Recognition of a dioxygenase domain by a helical minibinder

The target is a protein containing a prolyl 4-hydroxylase alpha subunit Fe(2+) 2OG dioxygenase domain, and its designed partner is a 92-residue minibinder.

Target sequence: MKIDIYDNILENHNAMLVDNEVRNLTWKYDYKSATNKPNLHWHNLLGHNSEECVAGGYEWADSIFNYATNKLDFKSKYGITGYERIYCNGQTFGLETHLHYDDSDSPIPAEQRYTFVYYPRLDWKAEWGGGTIIYNKDTLEIEGQSKYKGNRMVAFHGGVHPHGAAPISRHCYELRTIVVFKCIVS

Starting binder: MSEAERLFEEAEEILEAAEPRLDSMYASEQVEVAEKVLRIVAGVLSPEARRELRRLNAELYNVALYSGDKEEAARIVRRMARVFRAERRRSR

Computed backbone of the complex, before any changes:
Amino acid sequence: MKIDIYDNILENHNAMLVDNEVRNLTWKYDYKSATNKPNLHWHNLLGHNSEECVAGGYEWADSIFNYATNKLDFKSKYGITGYERIYCNGQTFGLETHLHYDDSDSPIPAEQRYTFVYYPRLDWKAEWGGGTIIYNKDTLEIEGQSKYKGNRMVAFHGGVHPHGAAPISRHCYELRTIVVFKCIVS
Amino acid sequence: MSEAERLFEEAEEILEAAEPRLDSMYASEQVEVAEKVLRIVAGVLSPEARRELRRLNAELYNVALYSGDKEEAARIVRRMARVFRAERRRSR
Repeated sequence: MKIDIYDNILENHNAMLVDNEVRNLTWKYDYKSATNKPNLHWHNLLGHNSEECVAGGYEWADSIFNYATNKLDFKSKYGITGYERIYCNGQTFGLETHLHYDDSDSPIPAEQRYTFVYYPRLDWKAEWGGGTIIYNKDTLEIEGQSKYKGNRMVAFHGGVHPHGAAPISRHCYELRTIVVFKCIVS
Repeated sequence: MSEAERLFEEAEEILEAAEPRLDSMYASEQVEVAEKVLRIVAGVLSPEARRELRRLNAELYNVALYSGDKEEAARIVRRMARVFRAERRRSR
């Protein structure tokens, strides 16, 4: 399967703390997940490194990266050498990120760009949708997917595989929020 | 009383209520106290105090996520309290 899924990745009290941090975010509504996609969604760039995250008041996001890479041994498992950036997306019904690559003018080769997504909304209901879908690059068939589930982290090769958000129900009354770690792997 | 002093007083009341109990709180709860204080005074801290308090808050988050050590977290919050109180005095 082209997506790795890690449930209950944070201890419960810490997951609650992060959920609260995400609920207190401010947003900009002018972000696109890919240059050629017309739809906008809410976005908050948290930082490109530890110093920026801390200066902006987003040290919690940098700490999740440190915890995953060191305590959970993701550094060794994935060959993580760092992150390019950490950000949050906020989406409602109809604002789902469509199929795209994590392509950019980044100087980092696509094969060295690995994506981790943390689902911080602990009260997220299964019927609201909003998960992650990974597609085959040639056929566009689904090769992996995850439902949105609070305190779950998913990992996939976003530079190599096209991917997008699963639909959000029109009955969802909460903001679909994800924390995205654009990591660099060796 | 100035707006800044009112904010410092509000934050001080939160610190004073929490300090006697820090060692018995989960490290995550100690983070909540620190965050509440920092949010209240965010707009009135000097750049130097803000940087130091954010650096200490990052250390606190790492303790909470990594080990959850209540005593180490409490030591960090007490260091933050000292920085906060020095800043309050300077702002008067």

The site is largely helical. One stretch of the target supplies His13, Asn14, Leu17, Val18 and Glu21, while another, from Val54 to Lys71, includes Glu59, Trp60, Ser63, Ile64 and Tyr67. The binder faces this mixture of nonpolar, polar and charged groups with its second and third helices.

All structures and outcomes here are computed predictions, and none is a laboratory measurement. Each candidate is made from, and compared with, the incumbent, meaning the best design so far.

Candidate 1. Carrying valine 31 to tryptophan and alanine 64 to leucine, the binder is predicted to attach far less firmly. In the incumbent, Val31 rests against target Leu17, and the backbone of Ala64 hydrogen-bonds to target Asn14. The candidate has no reliable bound arrangement. Both replacements are larger, so crowding is plausible, though either could be responsible.

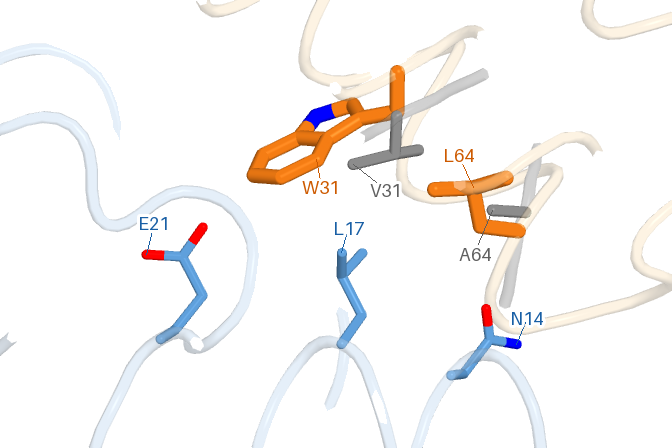
Valine 31 to tryptophan and alanine 64 to leucine, with old side chains gray, new ones orange, and target Asn14, Leu17 and Glu21 blue. These views use one predicted model apiece and draw its polar contacts as dashes; a bond that most other predictions lack is treated as absent in the text.

Candidate 2. The prediction for serine 28 to methionine is much worse binding. The binder's small serine, on the second helix, lies against target His13 and Leu17. With methionine the binder's placement becomes uncertain, which suggests little room there for a longer, nonpolar side chain.

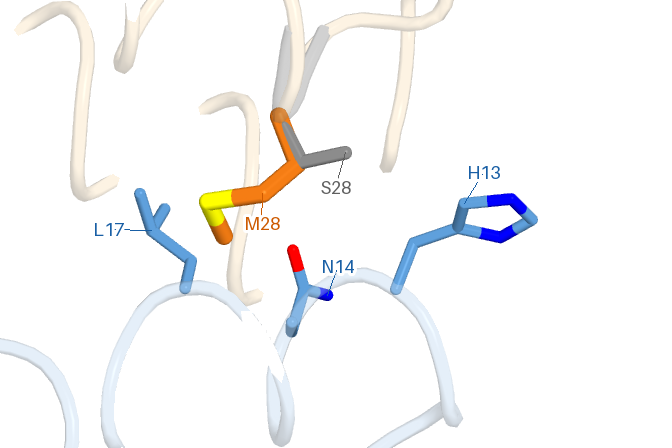
Serine 28 to methionine, overlaid on the incumbent's pose beside target His13, Asn14 and Leu17.

Candidate 3. If tyrosine 61 to arginine and leucine 65 to phenylalanine are tested together, they are expected to fall far behind the incumbent. On the binder's third helix, Tyr61 hydrogen-bonds to target Glu21 and touches Glu59 and Trp60, while binder Leu65 nestles among target Asn14, Ser63, Ile64 and Tyr67. No dependable complex emerges. Arginine complements the nearby acids in charge, but shape may matter more at one or both positions.

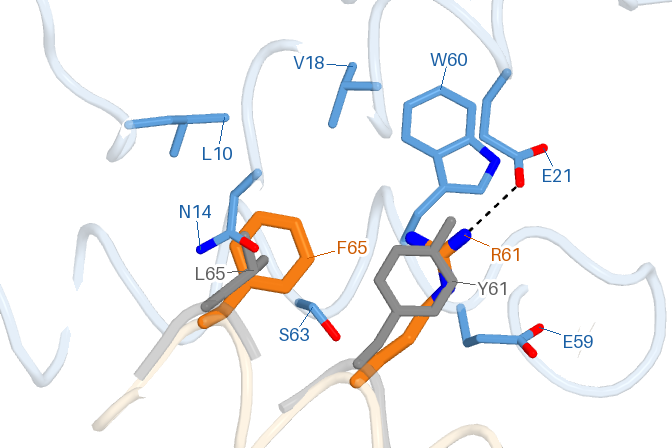
Tyrosine 61 to arginine and leucine 65 to phenylalanine, near target Asn14, Glu21, Glu59, Trp60 and Ser63.

Candidate 4. Compared with the incumbent, the binder carrying asparagine 57 to leucine and leucine 65 to serine shows a large loss of predicted affinity. The first mutation removes a hydrogen-bonding partner for target Glu59, and the second withdraws nonpolar bulk from target Ile64 and Tyr67. Either loss could explain why the candidate cannot be placed with confidence.

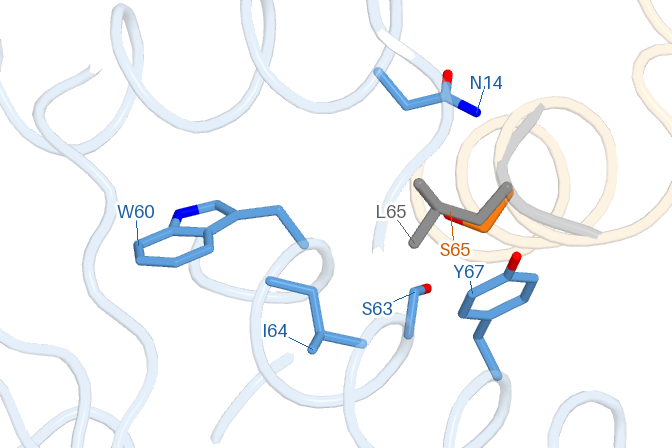
Leucine 65 to serine, overlaid on the incumbent's pose among target Asn14, Ser63, Ile64 and Tyr67.

Candidate 5. For this binder, serine 28 to valine with valine 31 to methionine greatly hinders modelled binding. Both original residues meet target Leu17, and the serine also meets target His13. The new contacts cannot be read reliably, but added bulk may keep the second helix from settling against this surface.

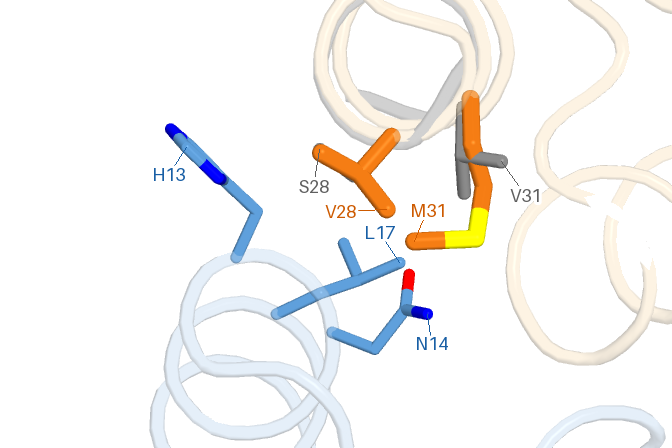
Serine 28 to valine and valine 31 to methionine, overlaid on the incumbent's pose by target His13, Asn14 and Leu17.

Candidate 6. Carrying tyrosine 61 to lysine, the binder is expected to hold the target far less firmly. The ring that lies against target Glu59 and Trp60 is gone, along with the hydroxyl that bonds to target Glu21, and no convincing complex remains. This lone mutation suggests that positive charge cannot substitute for a broad aromatic surface here.

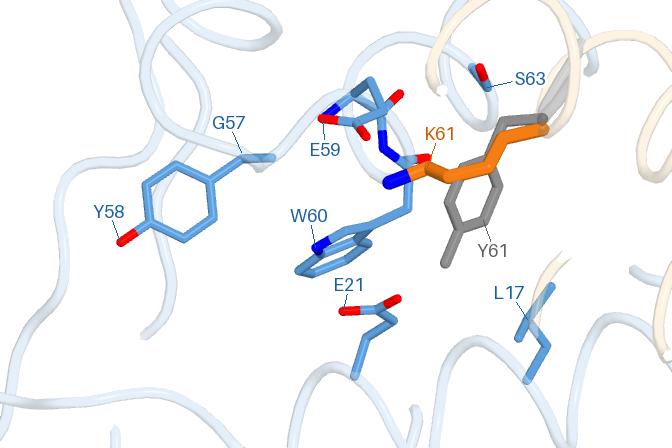
Tyrosine 61 to lysine, overlaid on the incumbent's pose near target Leu17, Glu21, Glu59 and Trp60.

Candidate 7. For asparagine 62 to threonine, the computed verdict is about the same binding. The binder's hydrogen bond to target Ser63 dwindles to a glancing contact, and its Ala58 leaves target Val54. Meanwhile, binder Tyr66 settles against target Asn66 and bonds to its backbone. These changes may offset one another, and the incumbent stays.

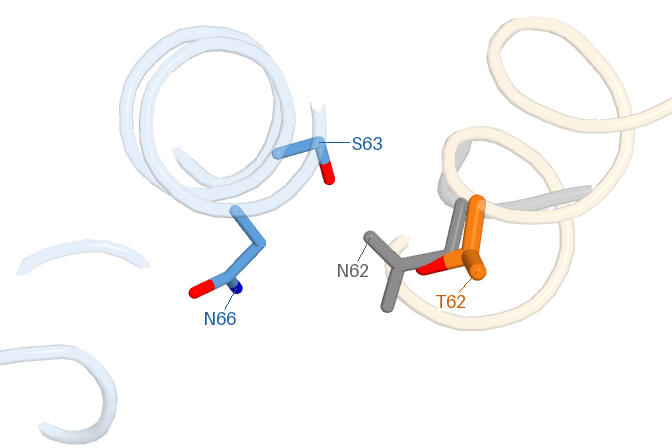
Asparagine 62 to threonine, beside target Ser63 and Asn66.

Candidate 8. If tyrosine 26 to glutamine and valine 31 to asparagine are tested together, they are predicted to trail the incumbent by a wide margin. Binder Tyr26, in a loop, leans on target His13, and binder Val31 on target Leu17. With two amides in their place, the binding mode is unresolved. Polar groups probably cover this patch poorly, although the two effects cannot be separated.

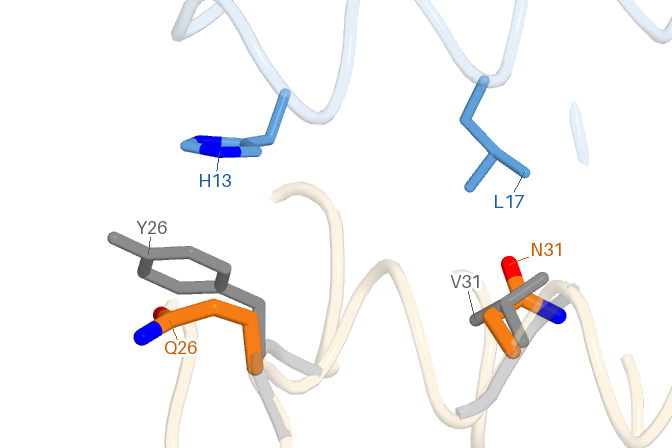
Tyrosine 26 to glutamine and valine 31 to asparagine, overlaid on the incumbent's pose at target His13 and Leu17.

Candidate 9. Relative to the incumbent, the binder carrying glutamate 32 to serine shows essentially no change in predicted affinity. The glutamate lies along target Leu17, whereas the shorter serine only grazes it. That contact appears to contribute little in this setting, and the mutation is not kept.

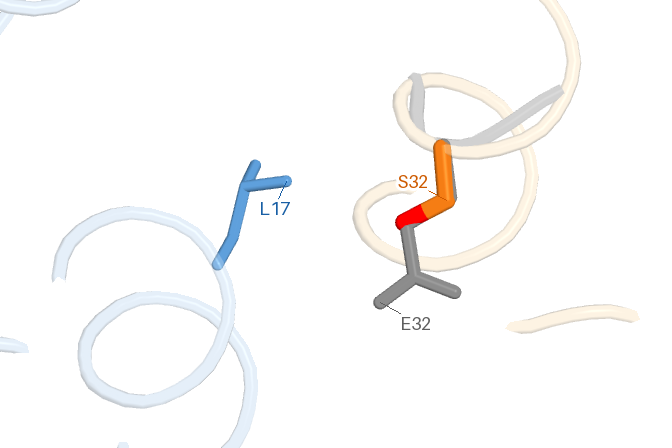
Glutamate 32 to serine, beside target Leu17.

Candidate 10. In this binder, asparagine 57 to lysine helps predicted binding. Asparagine offers target Glu59 a neutral hydrogen bond, whereas lysine lies against it and forms a salt bridge. Binder Arg54 gives up its own bridge to that glutamate and bonds to the backbone of target Ala55, replacing binder Arg50 there. Binder Tyr61 also gains contact with target Ser63. Position 57 seems well placed to present a positive charge, and this candidate becomes the incumbent.

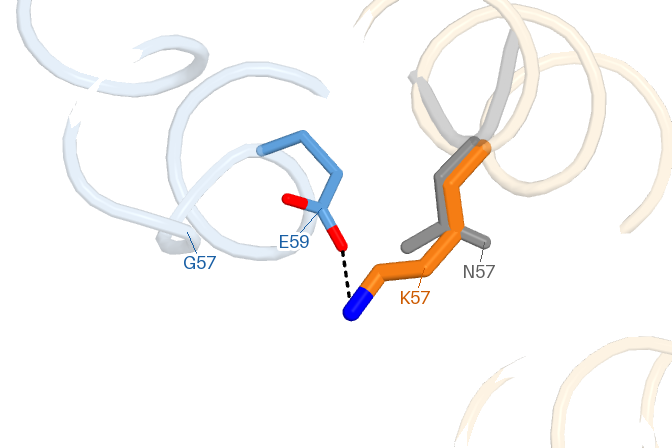
Asparagine 57 to lysine, beside target Gly57 and Glu59.

Candidate 11. With alanine 58 to threonine and leucine 65 to threonine, the binder is modelled as attaching far more weakly. Its Ala58 normally sits close to target Glu59, and its Leu65 reaches target Ile64 and Tyr67. The candidate finds no trustworthy placement. Threonine, polar and branched near the backbone, may be too bulky at the first position, too short at the second, or both.

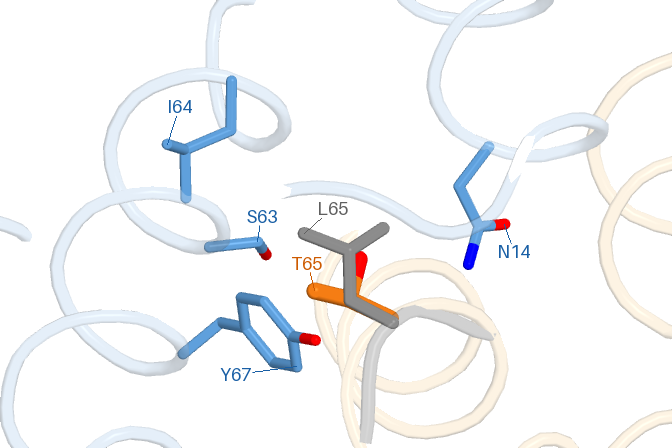
Leucine 65 to threonine, overlaid on the incumbent's pose among target Asn14, Ser63, Ile64 and Tyr67.

Candidate 12. The prediction for phenylalanine 8 to tyrosine with tyrosine 61 to tryptophan is roughly unchanged binding. Binder position 8, on the first helix, makes no consistent target contact in either form. At position 61, tryptophan adds contact with target Val18 but loses target Ser63 and the hydrogen bond to Glu21. Extra nonpolar contact may balance those losses. Neither mutation is adopted here.

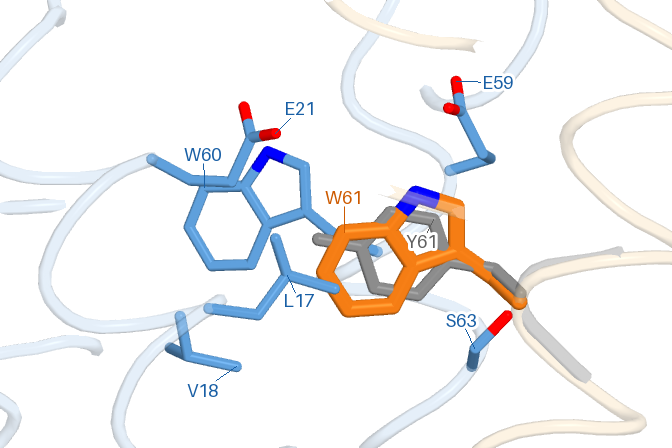
Tyrosine 61 to tryptophan, among target Leu17, Val18, Glu21, Glu59, Trp60 and Ser63.

Candidate 13. If arginine 54 to valine is tested, it is expected to finish far behind the incumbent. Binder Arg54 touches target Ala55 and hydrogen-bonds to its backbone. With valine, the complex is poorly defined. A short hydrocarbon side chain cannot make that bond, and valine's modest helix propensity may add to the cost.

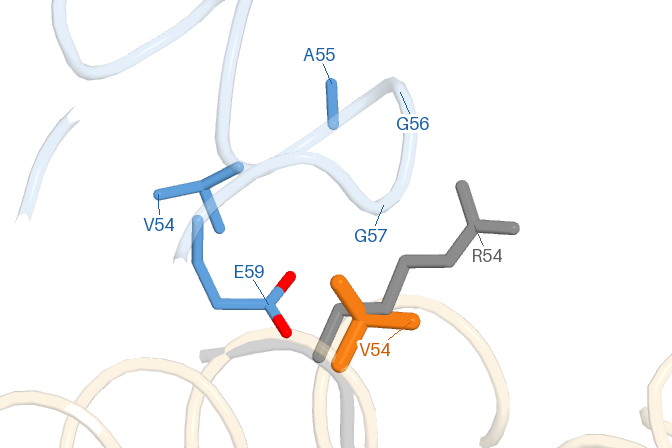
Arginine 54 to valine, overlaid on the incumbent's pose near target Val54, Ala55, Gly57 and Glu59.

Candidate 14. Against the incumbent, the binder carrying arginine 54 to histidine and tyrosine 66 to glycine shows a gain in computed affinity. Binder His54 hydrogen-bonds to target Glu59, binder Arg50 recovers the backbone of target Ala55, and binder Lys57 adds a salt bridge to target Glu21. Glycine surrenders the tyrosine's packing against target Asn66, Tyr67, Asn70 and Lys71, but its backbone bonds to that lysine. Binder Tyr61 loses touch with target Ser63. The reorganized polar contacts may outweigh the lost packing, though neither mutation can be credited alone. Both are carried forward.

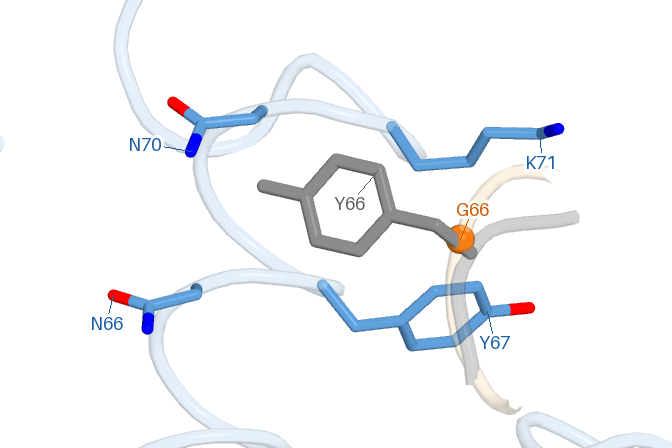
Tyrosine 66 to glycine, beside target Asn66, Tyr67, Asn70 and Lys71.

Candidate 15. For this binder, lysine 57 to leucine with alanine 64 to glutamine severely hinders predicted binding. Leucine cannot maintain the salt bridges to target Glu21 and Glu59, and glutamine adds bulk where the binder's backbone approaches target Asn14. Either might be disruptive, and there is no reliable complex to distinguish them.

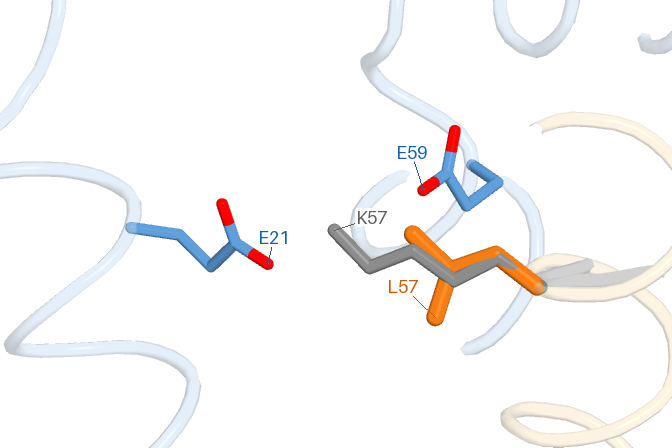
Lysine 57 to leucine, overlaid on the incumbent's pose near target Glu21 and Glu59.

Candidate 16. Carrying glutamate 35 to serine and tyrosine 61 to tryptophan, the binder is predicted to attach more firmly. Serine removes a negative charge from beside target Glu21. Tryptophan forgoes the tyrosine's hydrogen bond to that acid and spreads across target Leu17, Val18 and Trp60. Target His13 loses binder Tyr26 but gains hydrogen bonds from binder Ser28 and Glu32 and contact with binder Glu29. Since tryptophan brings no evident gain in candidate 12, relief of repulsion is a plausible contributor, but the backgrounds differ and neither mutation is isolated. Both enter the incumbent.

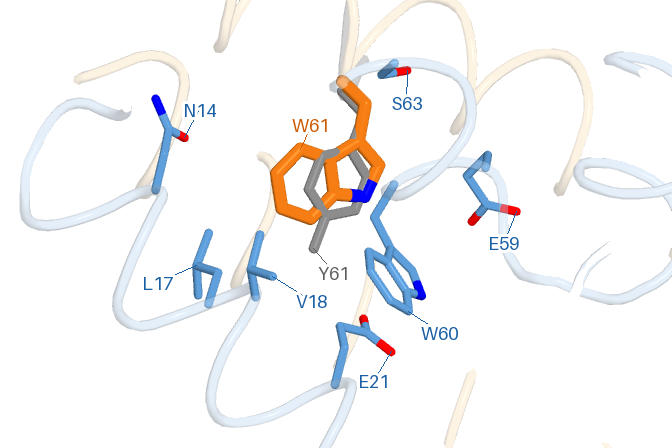
Tyrosine 61 to tryptophan, near target Asn14, Leu17, Val18, Glu21 and Trp60.

Candidate 17. For serine 35 to lysine, the computed result is far worse binding. Serine scarcely reaches target Glu21, whereas lysine lies against it and forms a salt bridge. However, target His13 loses its hydrogen bonds to binder Ser28 and Glu32 and its contact with binder Glu29. These are also absent with glutamate at position 35, so a long side chain of either charge may disturb the seating of the second helix. Serine stays.

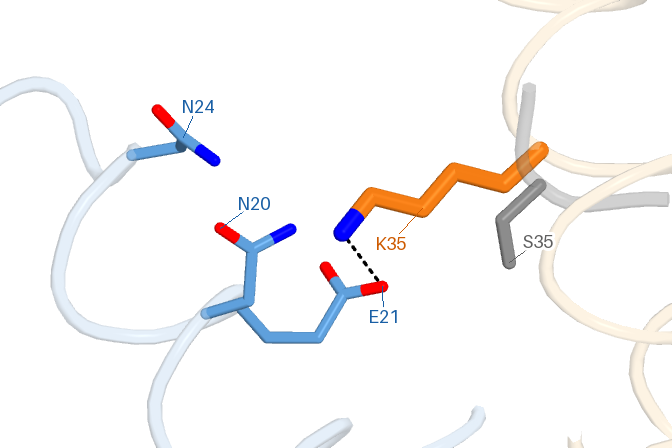
Serine 35 to lysine, beside target Asn20, Glu21 and Asn24.

The best design overall is candidate 16, which has a confidently modelled interface and is predicted to bind far better than the starting binder. It combines glutamate 35 to serine, arginine 54 to histidine, asparagine 57 to lysine, tyrosine 61 to tryptophan and tyrosine 66 to glycine.

Final binder: MSEAERLFEEAEEILEAAEPRLDSMYASEQVEVASKVLRIVAGVLSPEARRELHRLKAELWNVALGSGDKEEAARIVRRMARVFRAERRRSR

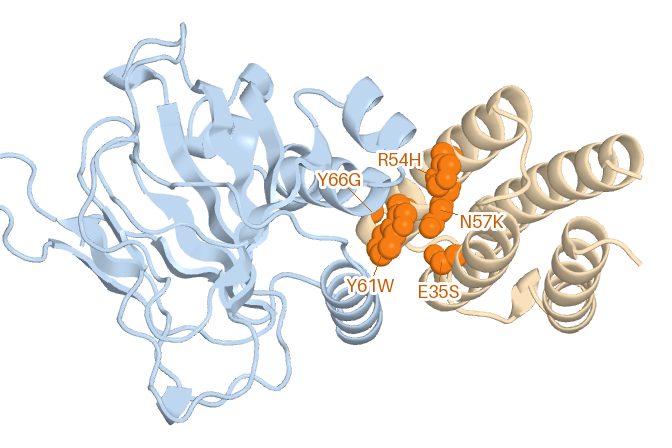
The whole final complex, with the target pale blue, the binder pale orange and side chains that differ from the start as orange spheres.

On the binder's third helix, the predictions favor an aromatic ring at position 61 against target Leu17, Val18 and Trp60, and leucine at 65 against target Ile64 and Tyr67. They favor lysine at 57 to pair with target Glu21 and Glu59, and a hydrogen-bonding side chain at 54. A ring at 66 appears dispensable, at least alongside binder His54. On the second helix, they favor compact residues: serine at 28 by target His13, valine at 31 on target Leu17, and uncharged serine at 35 beside target Glu21.

The clearest choices to avoid in the binder are methionine at 28, lysine at 35 or 61, and valine at 54. Enlarging its Ala58 or Ala64, or replacing its Val31 or Leu65, also fares poorly, although that evidence comes only from paired mutations. A new salt bridge appears worthwhile only when the rest of the interface stays seated.